Swaps in a minibinder against a Blepharisma stoltei autophagy-related protein

The target was an autophagy-related protein from Blepharisma stoltei.

Target sequence: MSESIMFNYKAQNPLEKRKAECESIMKSWPDRIPIILEKDPRSQLESIQKFKFLCPYDYTVQKFLTSIRLKVNLPKDVALFLFVNGIDLMTGDSTMKEIYERKKDEDGFIYLNYSDHPVLGG

Starting binder: MKRKKIKGYEDLENSKKFSDKNINKAMKIQYKADFKLLDKLKKELKKELKKYYSGDKSKKRIKKIEKLFREIKELEKIFSKNPDKIKKLFAEQ

The predicted pose of the binder on its target:
């Protein structure tokens, strides 16, 4: 569907700045996945203010999703869905390490979107 | 071992907030919300199909019906991937 979604972090920060920031973070936290998480622009959820996360490598997707749910205090009747680069719905028992190794950006971050819908836009 | 906090980043490593009990509770809440959304989407699809077959076949209605089919299909995949895990979570009171 959508080929790419521009993340605000990428729009506001050139590649060399993003690379330098990610390298600094990974030096300080070598056992964490550095994550940029932004709202799917078409979702009616509130945008989060703190969008930079550090996730242990051994988290499953489900554990990560529920951790985000707890961090943002979503109402009980709101389902949460996560997408990699605004394309692939994150599901199942895959570890965050597996997804990171396959899908990390050239700057070292992995870019995720959150939504209240199980498909992006349209 | 505690590490130096880095400004602007949220570390998801365990605190009392992210205990296994709280994570499991949040998983139940998420699955309940998924079930509720699925029911809502199916009811909405039924309503839109009724309008479609009653003669309102606009492009807008067709696009909405197609989106509802996609959303329902993706939600049903979530339940089919983890049926035993879902049963276990809801068996725990």

All structures and changes in binding described here were predicted by computation, and none was confirmed by measurement.

The first design, E71D/L75F/I78V, was predicted to underperform the starting binder, which remained the working design. All three swaps lay on the second helix. Phe75 kept the leucine's contacts with the target's Phe81 and Pro118, but the shorter Asp71 lost Pro118 and Val78 no longer reached Phe81, suggesting that this hydrophobic patch needed the longer side chains.

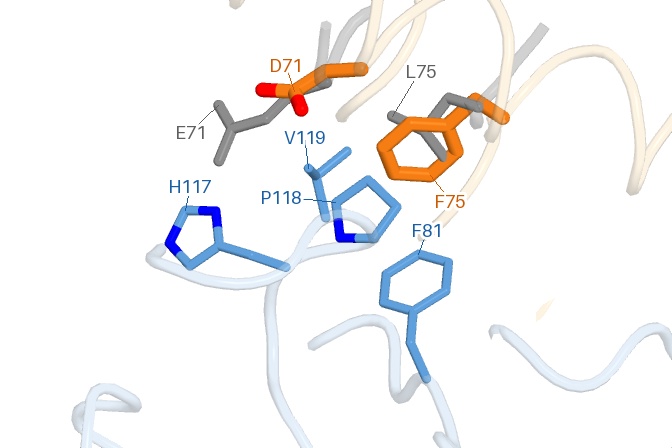
L75F and E71D near the target's Phe81, Pro118 and Val119, with old side chains gray, new ones orange and target residues blue. These views use one predicted model apiece and draw its polar contacts as dashes; the description keeps to bonds found in a majority of the models.

Next came A33V/E74D, which hurt predicted binding severely. Ala33 had rested against the target's Asp77, Val78 and Ala79, and Glu74 against Val119. A branched valine may have crowded the alanine's site, but no reliable complex emerged, so neither swap could be singled out.

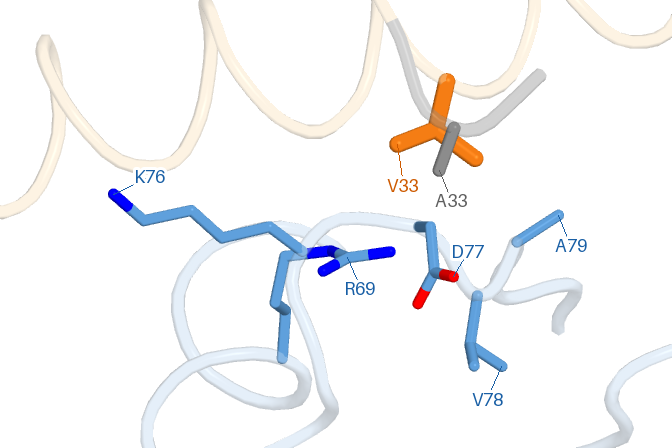
A33V beside the target's Asp77, Val78 and Ala79.

Y9R/M27Q/R70K/E74D was predicted to reduce affinity sharply, again without a trustworthy placement. Tyr9 had lain among the target's Ile25, Lys52, Leu54 and Phe109 while hydrogen bonding to Glu21, and Met27 against Gln62 and Thr66. Arginine was plausibly a poor fit for the tyrosine's largely nonpolar pocket, though the recurring E74D was also suspect.

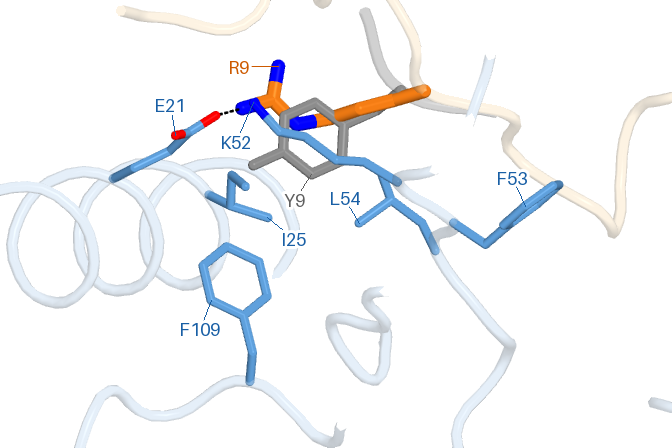
Y9R among the target's Glu21, Ile25, Leu54 and Phe109.

E10D/K17L/K67Y/K77L outperformed the starting binder in the prediction and became the working design. Lys67 had only grazed the target's Gly121, whereas Tyr67 lay along Val119, Gly121 and Gly122 and hydrogen bonded to that loop's backbone. Asp10 preserved the backbone pairing with the target's Lys52 and Leu54 and the salt bridge to Lys71. Leu17 added Lys71 to its Leu70 contact, and position 77 stayed off the target. The tyrosine looked the likeliest contributor, but was not tested alone.

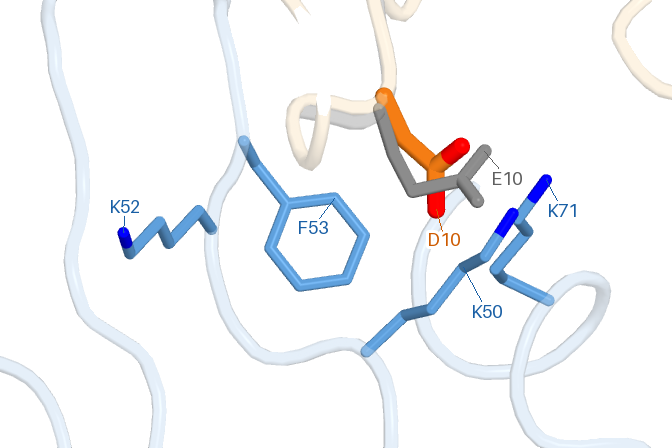
E10D beside the target's Lys52, Phe53 and Lys71.

Turning to Y9P/L12I/I29V, the swaps hurt predicted binding. Pro9 gave up the hydrogen bond to the target's Glu21 and the contact with Phe109, while the binder's Arg3 lost Trp29 and Asp31. Ile12 stayed on the target's Phe53, Cys55 and Phe64, and Val29 on Lys76, so removing the aromatic ring seemed the likelier cost.

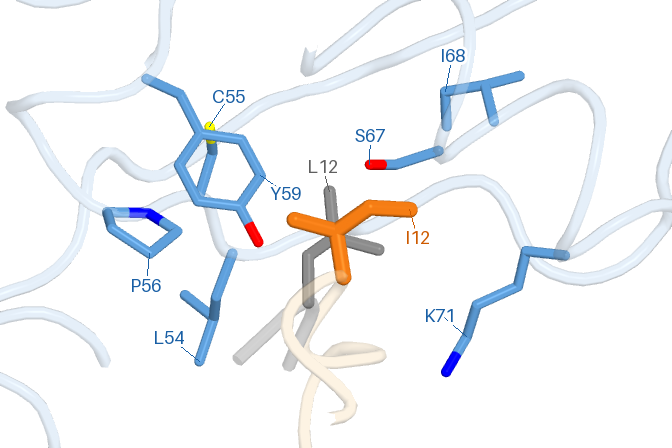
L12I near the target's Leu54, Cys55 and Tyr59.

L37I/E71R was expected to weaken affinity greatly. Glu71 had hydrogen bonded to the target's His117 and touched Pro118 and Val119; arginine kept only Pro118 and reached to Phe83. Ile37 held the target's Phe81 and added Ala79, but the binder's Ala33 slipped off Asp77 and Val78. Either the charge reversal or the new branching could have unsettled the helices.

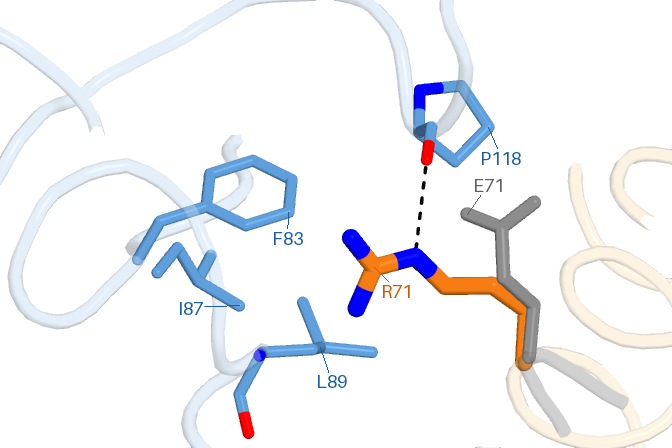
E71R near the target's Phe83 and Pro118, with the old binder laid onto the new pose.

R3Y/K4L/L37F fell short of the working design in the calculation. Tyr3 forfeited the arginine's salt bridge to the target's Asp31 and only brushed Trp29, which Leu4 now contacted. Phe37 left the target's Phe81 for His117 and Pro118, and the binder's Leu75 lost Pro118, as though the ring had displaced it.

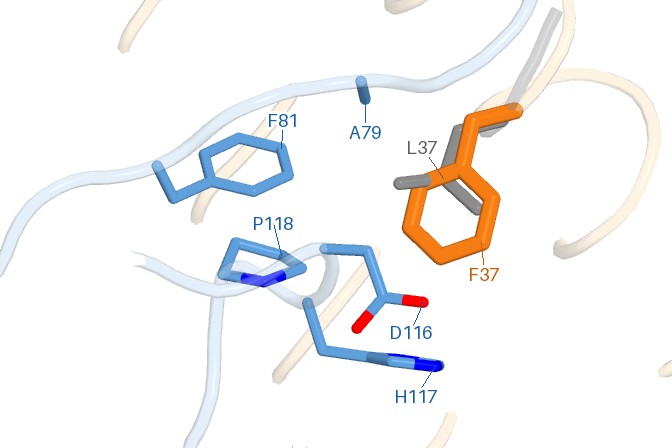
L37F near the target's Phe81, His117 and Pro118.

Then came L12A/E71H, which did heavy damage to predicted binding. Ala12 kept its backbone pairing with the target's Leu54 but could not reach Phe53, probably leaving that hydrophobic site underfilled. His71 traded the glutamate's contacts with the target's His117, Pro118 and Val119 for Leu89.

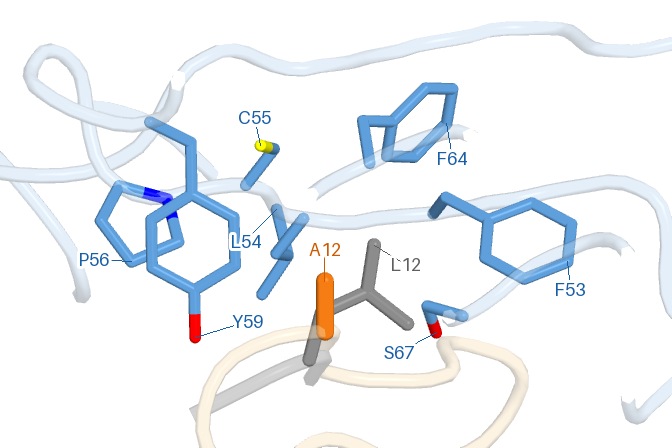
L12A among the target's Phe53, Cys55, Tyr59 and Phe64.

Y9S/M27L was predicted to lower affinity. Leu27 kept the methionine's contacts with the target's Gln62 and Thr66, but Ser9 lost Glu21, Ile25 and Phe109, presumably being too small for the pocket. The binder's Tyr67 also lost much of its hold on the target's terminal loop.

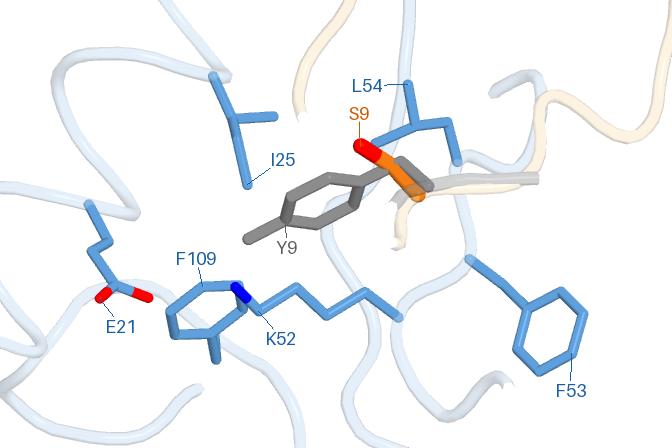
Y9S among the target's Glu21, Ile25, Leu54 and Phe109.

F18Y/D34L was computed to beat the working design and replaced it. Asp34 had scarcely met the target's Ala79 and Phe81, whereas Leu34 packed against both, putting a nonpolar side chain where a charge had faced a hydrophobic surface. That offered the readier explanation, since Tyr18 kept the target's Ser67 but lost Leu70 and Lys71.

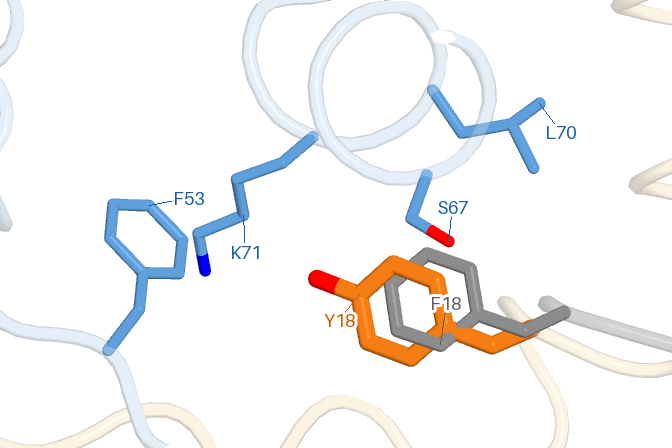
F18Y near the target's Ser67, Leu70 and Lys71.

As for Y31F/K85L, the pair hurt predicted binding badly. Phe31 lost the tyrosine's contact with the target's Gln62, while Leu85 reached Gln62 and Gly92, which the lysine had not. The binder's Leu17 and Ile23 also came away from Leu70 and Ser67, respectively. These modest changes did not explain so large a drop.

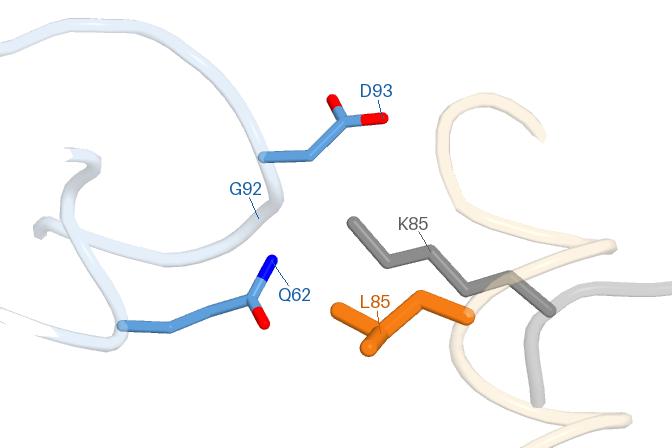
K85L near the target's Gln62 and Gly92, with the old binder laid onto the new pose.

Y9W/D10E/L17I was predicted to roughly preserve affinity and was not adopted. Trp9 kept the tyrosine's contacts, including the hydrogen bond to the target's Glu21, and added Pro34 and Phe53, suggesting that the pocket accepted either large aromatic. Glu10 behaved like the aspartate, while Ile17 loosened its contact with the target's Leu70.

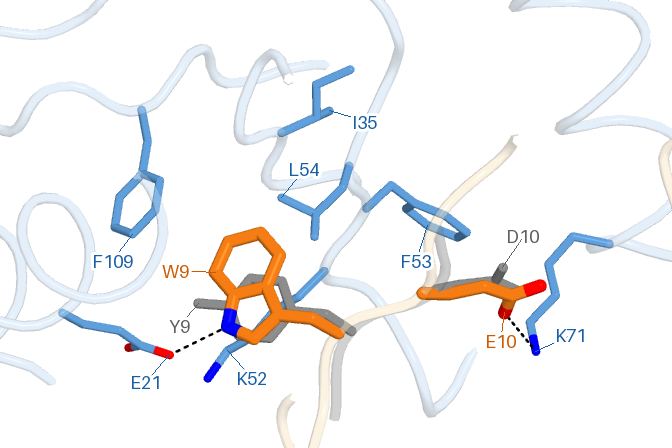
Y9W and D10E near the target's Glu21, Lys52, Leu54, Lys71 and Phe109.

Y31F/E74A/K85L was predicted to outperform the working design and took its place. Phe31 and Leu85 now both met the target's Gln62, and the binder's Leu77 and Ile78 gained Thr91, although Glu71 lost its hydrogen bond to His117. Only E74A distinguished this design from Y31F/K85L, so it made the difference in that background. Glu74 had lain against the target's Val119, while alanine only skimmed Leu89, Pro118 and Val119. Removing an acid from these nonpolar surroundings may have let the helix settle.

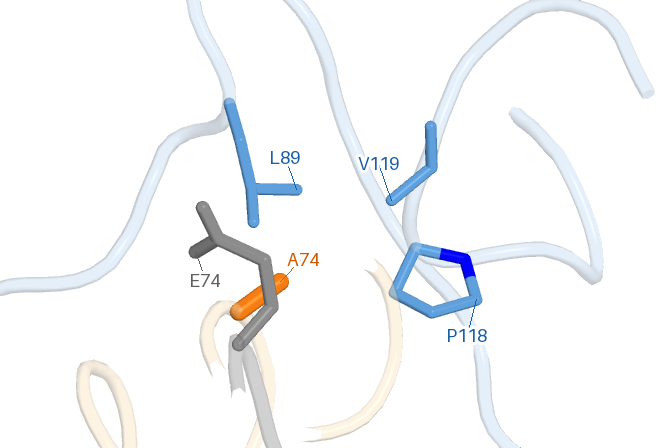
E74A near the target's Leu89, Pro118 and Val119.

The next design, L17K/N22E/A26Y/L77K, hurt predicted binding, and the binder shifted on the target. Lys17 and Lys77 lost the leucines' contacts with the target's Leu70 and Thr91, respectively, and Glu22 made no lasting contact. Tyr26 lay on Thr66 and Arg69 instead of Leu70, perhaps too bulky for the alanine's place.

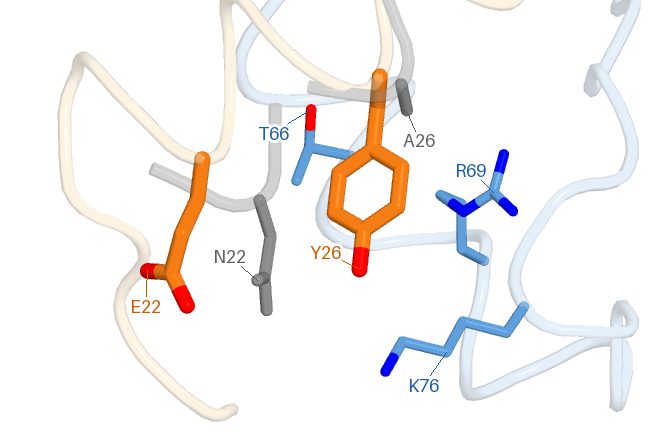
A26Y and N22E near the target's Thr66 and Arg69, with the old binder laid onto the new pose.

D10E/L17K/Y67K/A74E, which restored four starting residues, was expected to reduce affinity greatly. The binder shifted again. Lys67 lost the tyrosine's hold on the target's terminal loop, Lys17 left Leu70, and Glu74 merely grazed Leu120. Glu10 kept its backbone pairing and salt bridge, so the other reversions probably mattered more.

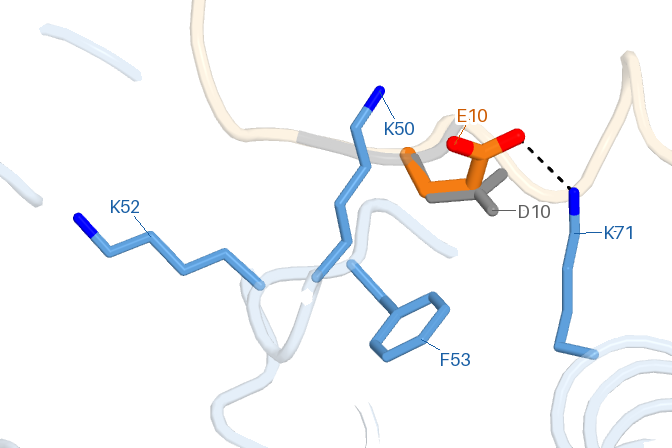
D10E beside the target's Lys52, Phe53 and Lys71.

R3K/Y9N/M27F/K36R underperformed the working design in the prediction. Asn9, like serine, lost the target's Glu21, Ile25 and Phe109, and Lys3 let go of Trp29 and Asp31. Phe27 retained the methionine's contacts. Arg36 gained a hydrogen bond to the backbone of the target's Lys76, which apparently did not compensate.

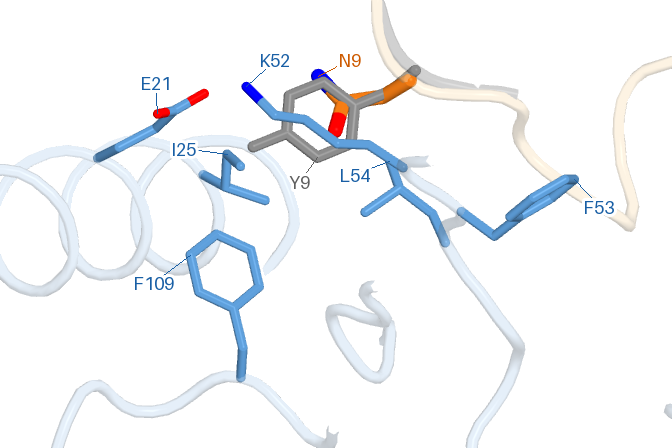
Y9N among the target's Glu21, Ile25, Leu54 and Phe109.

The best design overall carried E10D/K17L/F18Y/Y31F/D34L/K67Y/E74A/K77L/K85L. It had a confidently modelled interface and was predicted to bind far better than the starting binder.

Final binder: MKRKKIKGYDDLENSKLYSDKNINKAMKIQFKALFKLLDKLKKELKKELKKYYSGDKSKKRIKKIEYLFREIKALELIFSKNPDLIKKLFAEQ

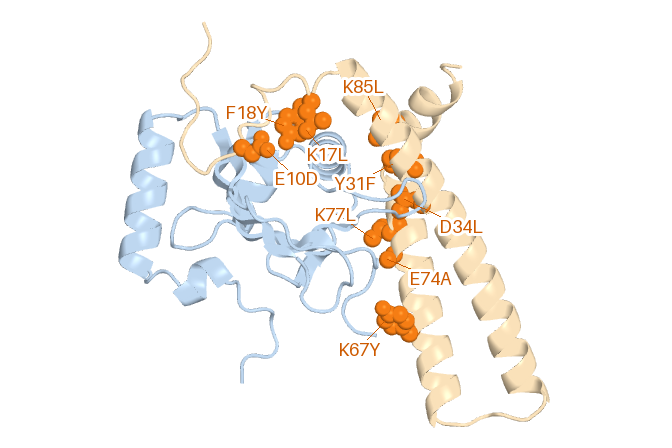
The whole final complex, with the target pale blue, the binder pale orange and side chains that differ from the start as orange spheres.

Because the swaps came in groups, most preferences were inferences. In the binder's opening loop, the predictions favored a large aromatic at 9 for the target's Ile25, Leu54 and Phe109 pocket, with a hydrogen bond to Glu21. They also favored either acid at 10 opposite Lys71, leucine at 12 against Phe53 and Phe64, arginine at 3 beside Asp31, and leucine at 17 on Leu70.

Along the helices, they favored alanine at 26 and 33, with Leu34, Leu37, Leu75 and Ile78 covering the target's Phe81. The target's terminal loop was best met by tyrosine at 67, glutamate at 71 and alanine at 74, the last accompanying Phe31 and Leu85 at the target's Gln62. The binder's Gln30, never varied, hydrogen bonded to Arg69 and the Leu80 backbone. The predictions argued against small or charged residues at binder position 9, extra bulk at the snug alanines, replacing Leu37 or Glu71, and an acid at 74 alongside Phe31 and Leu85.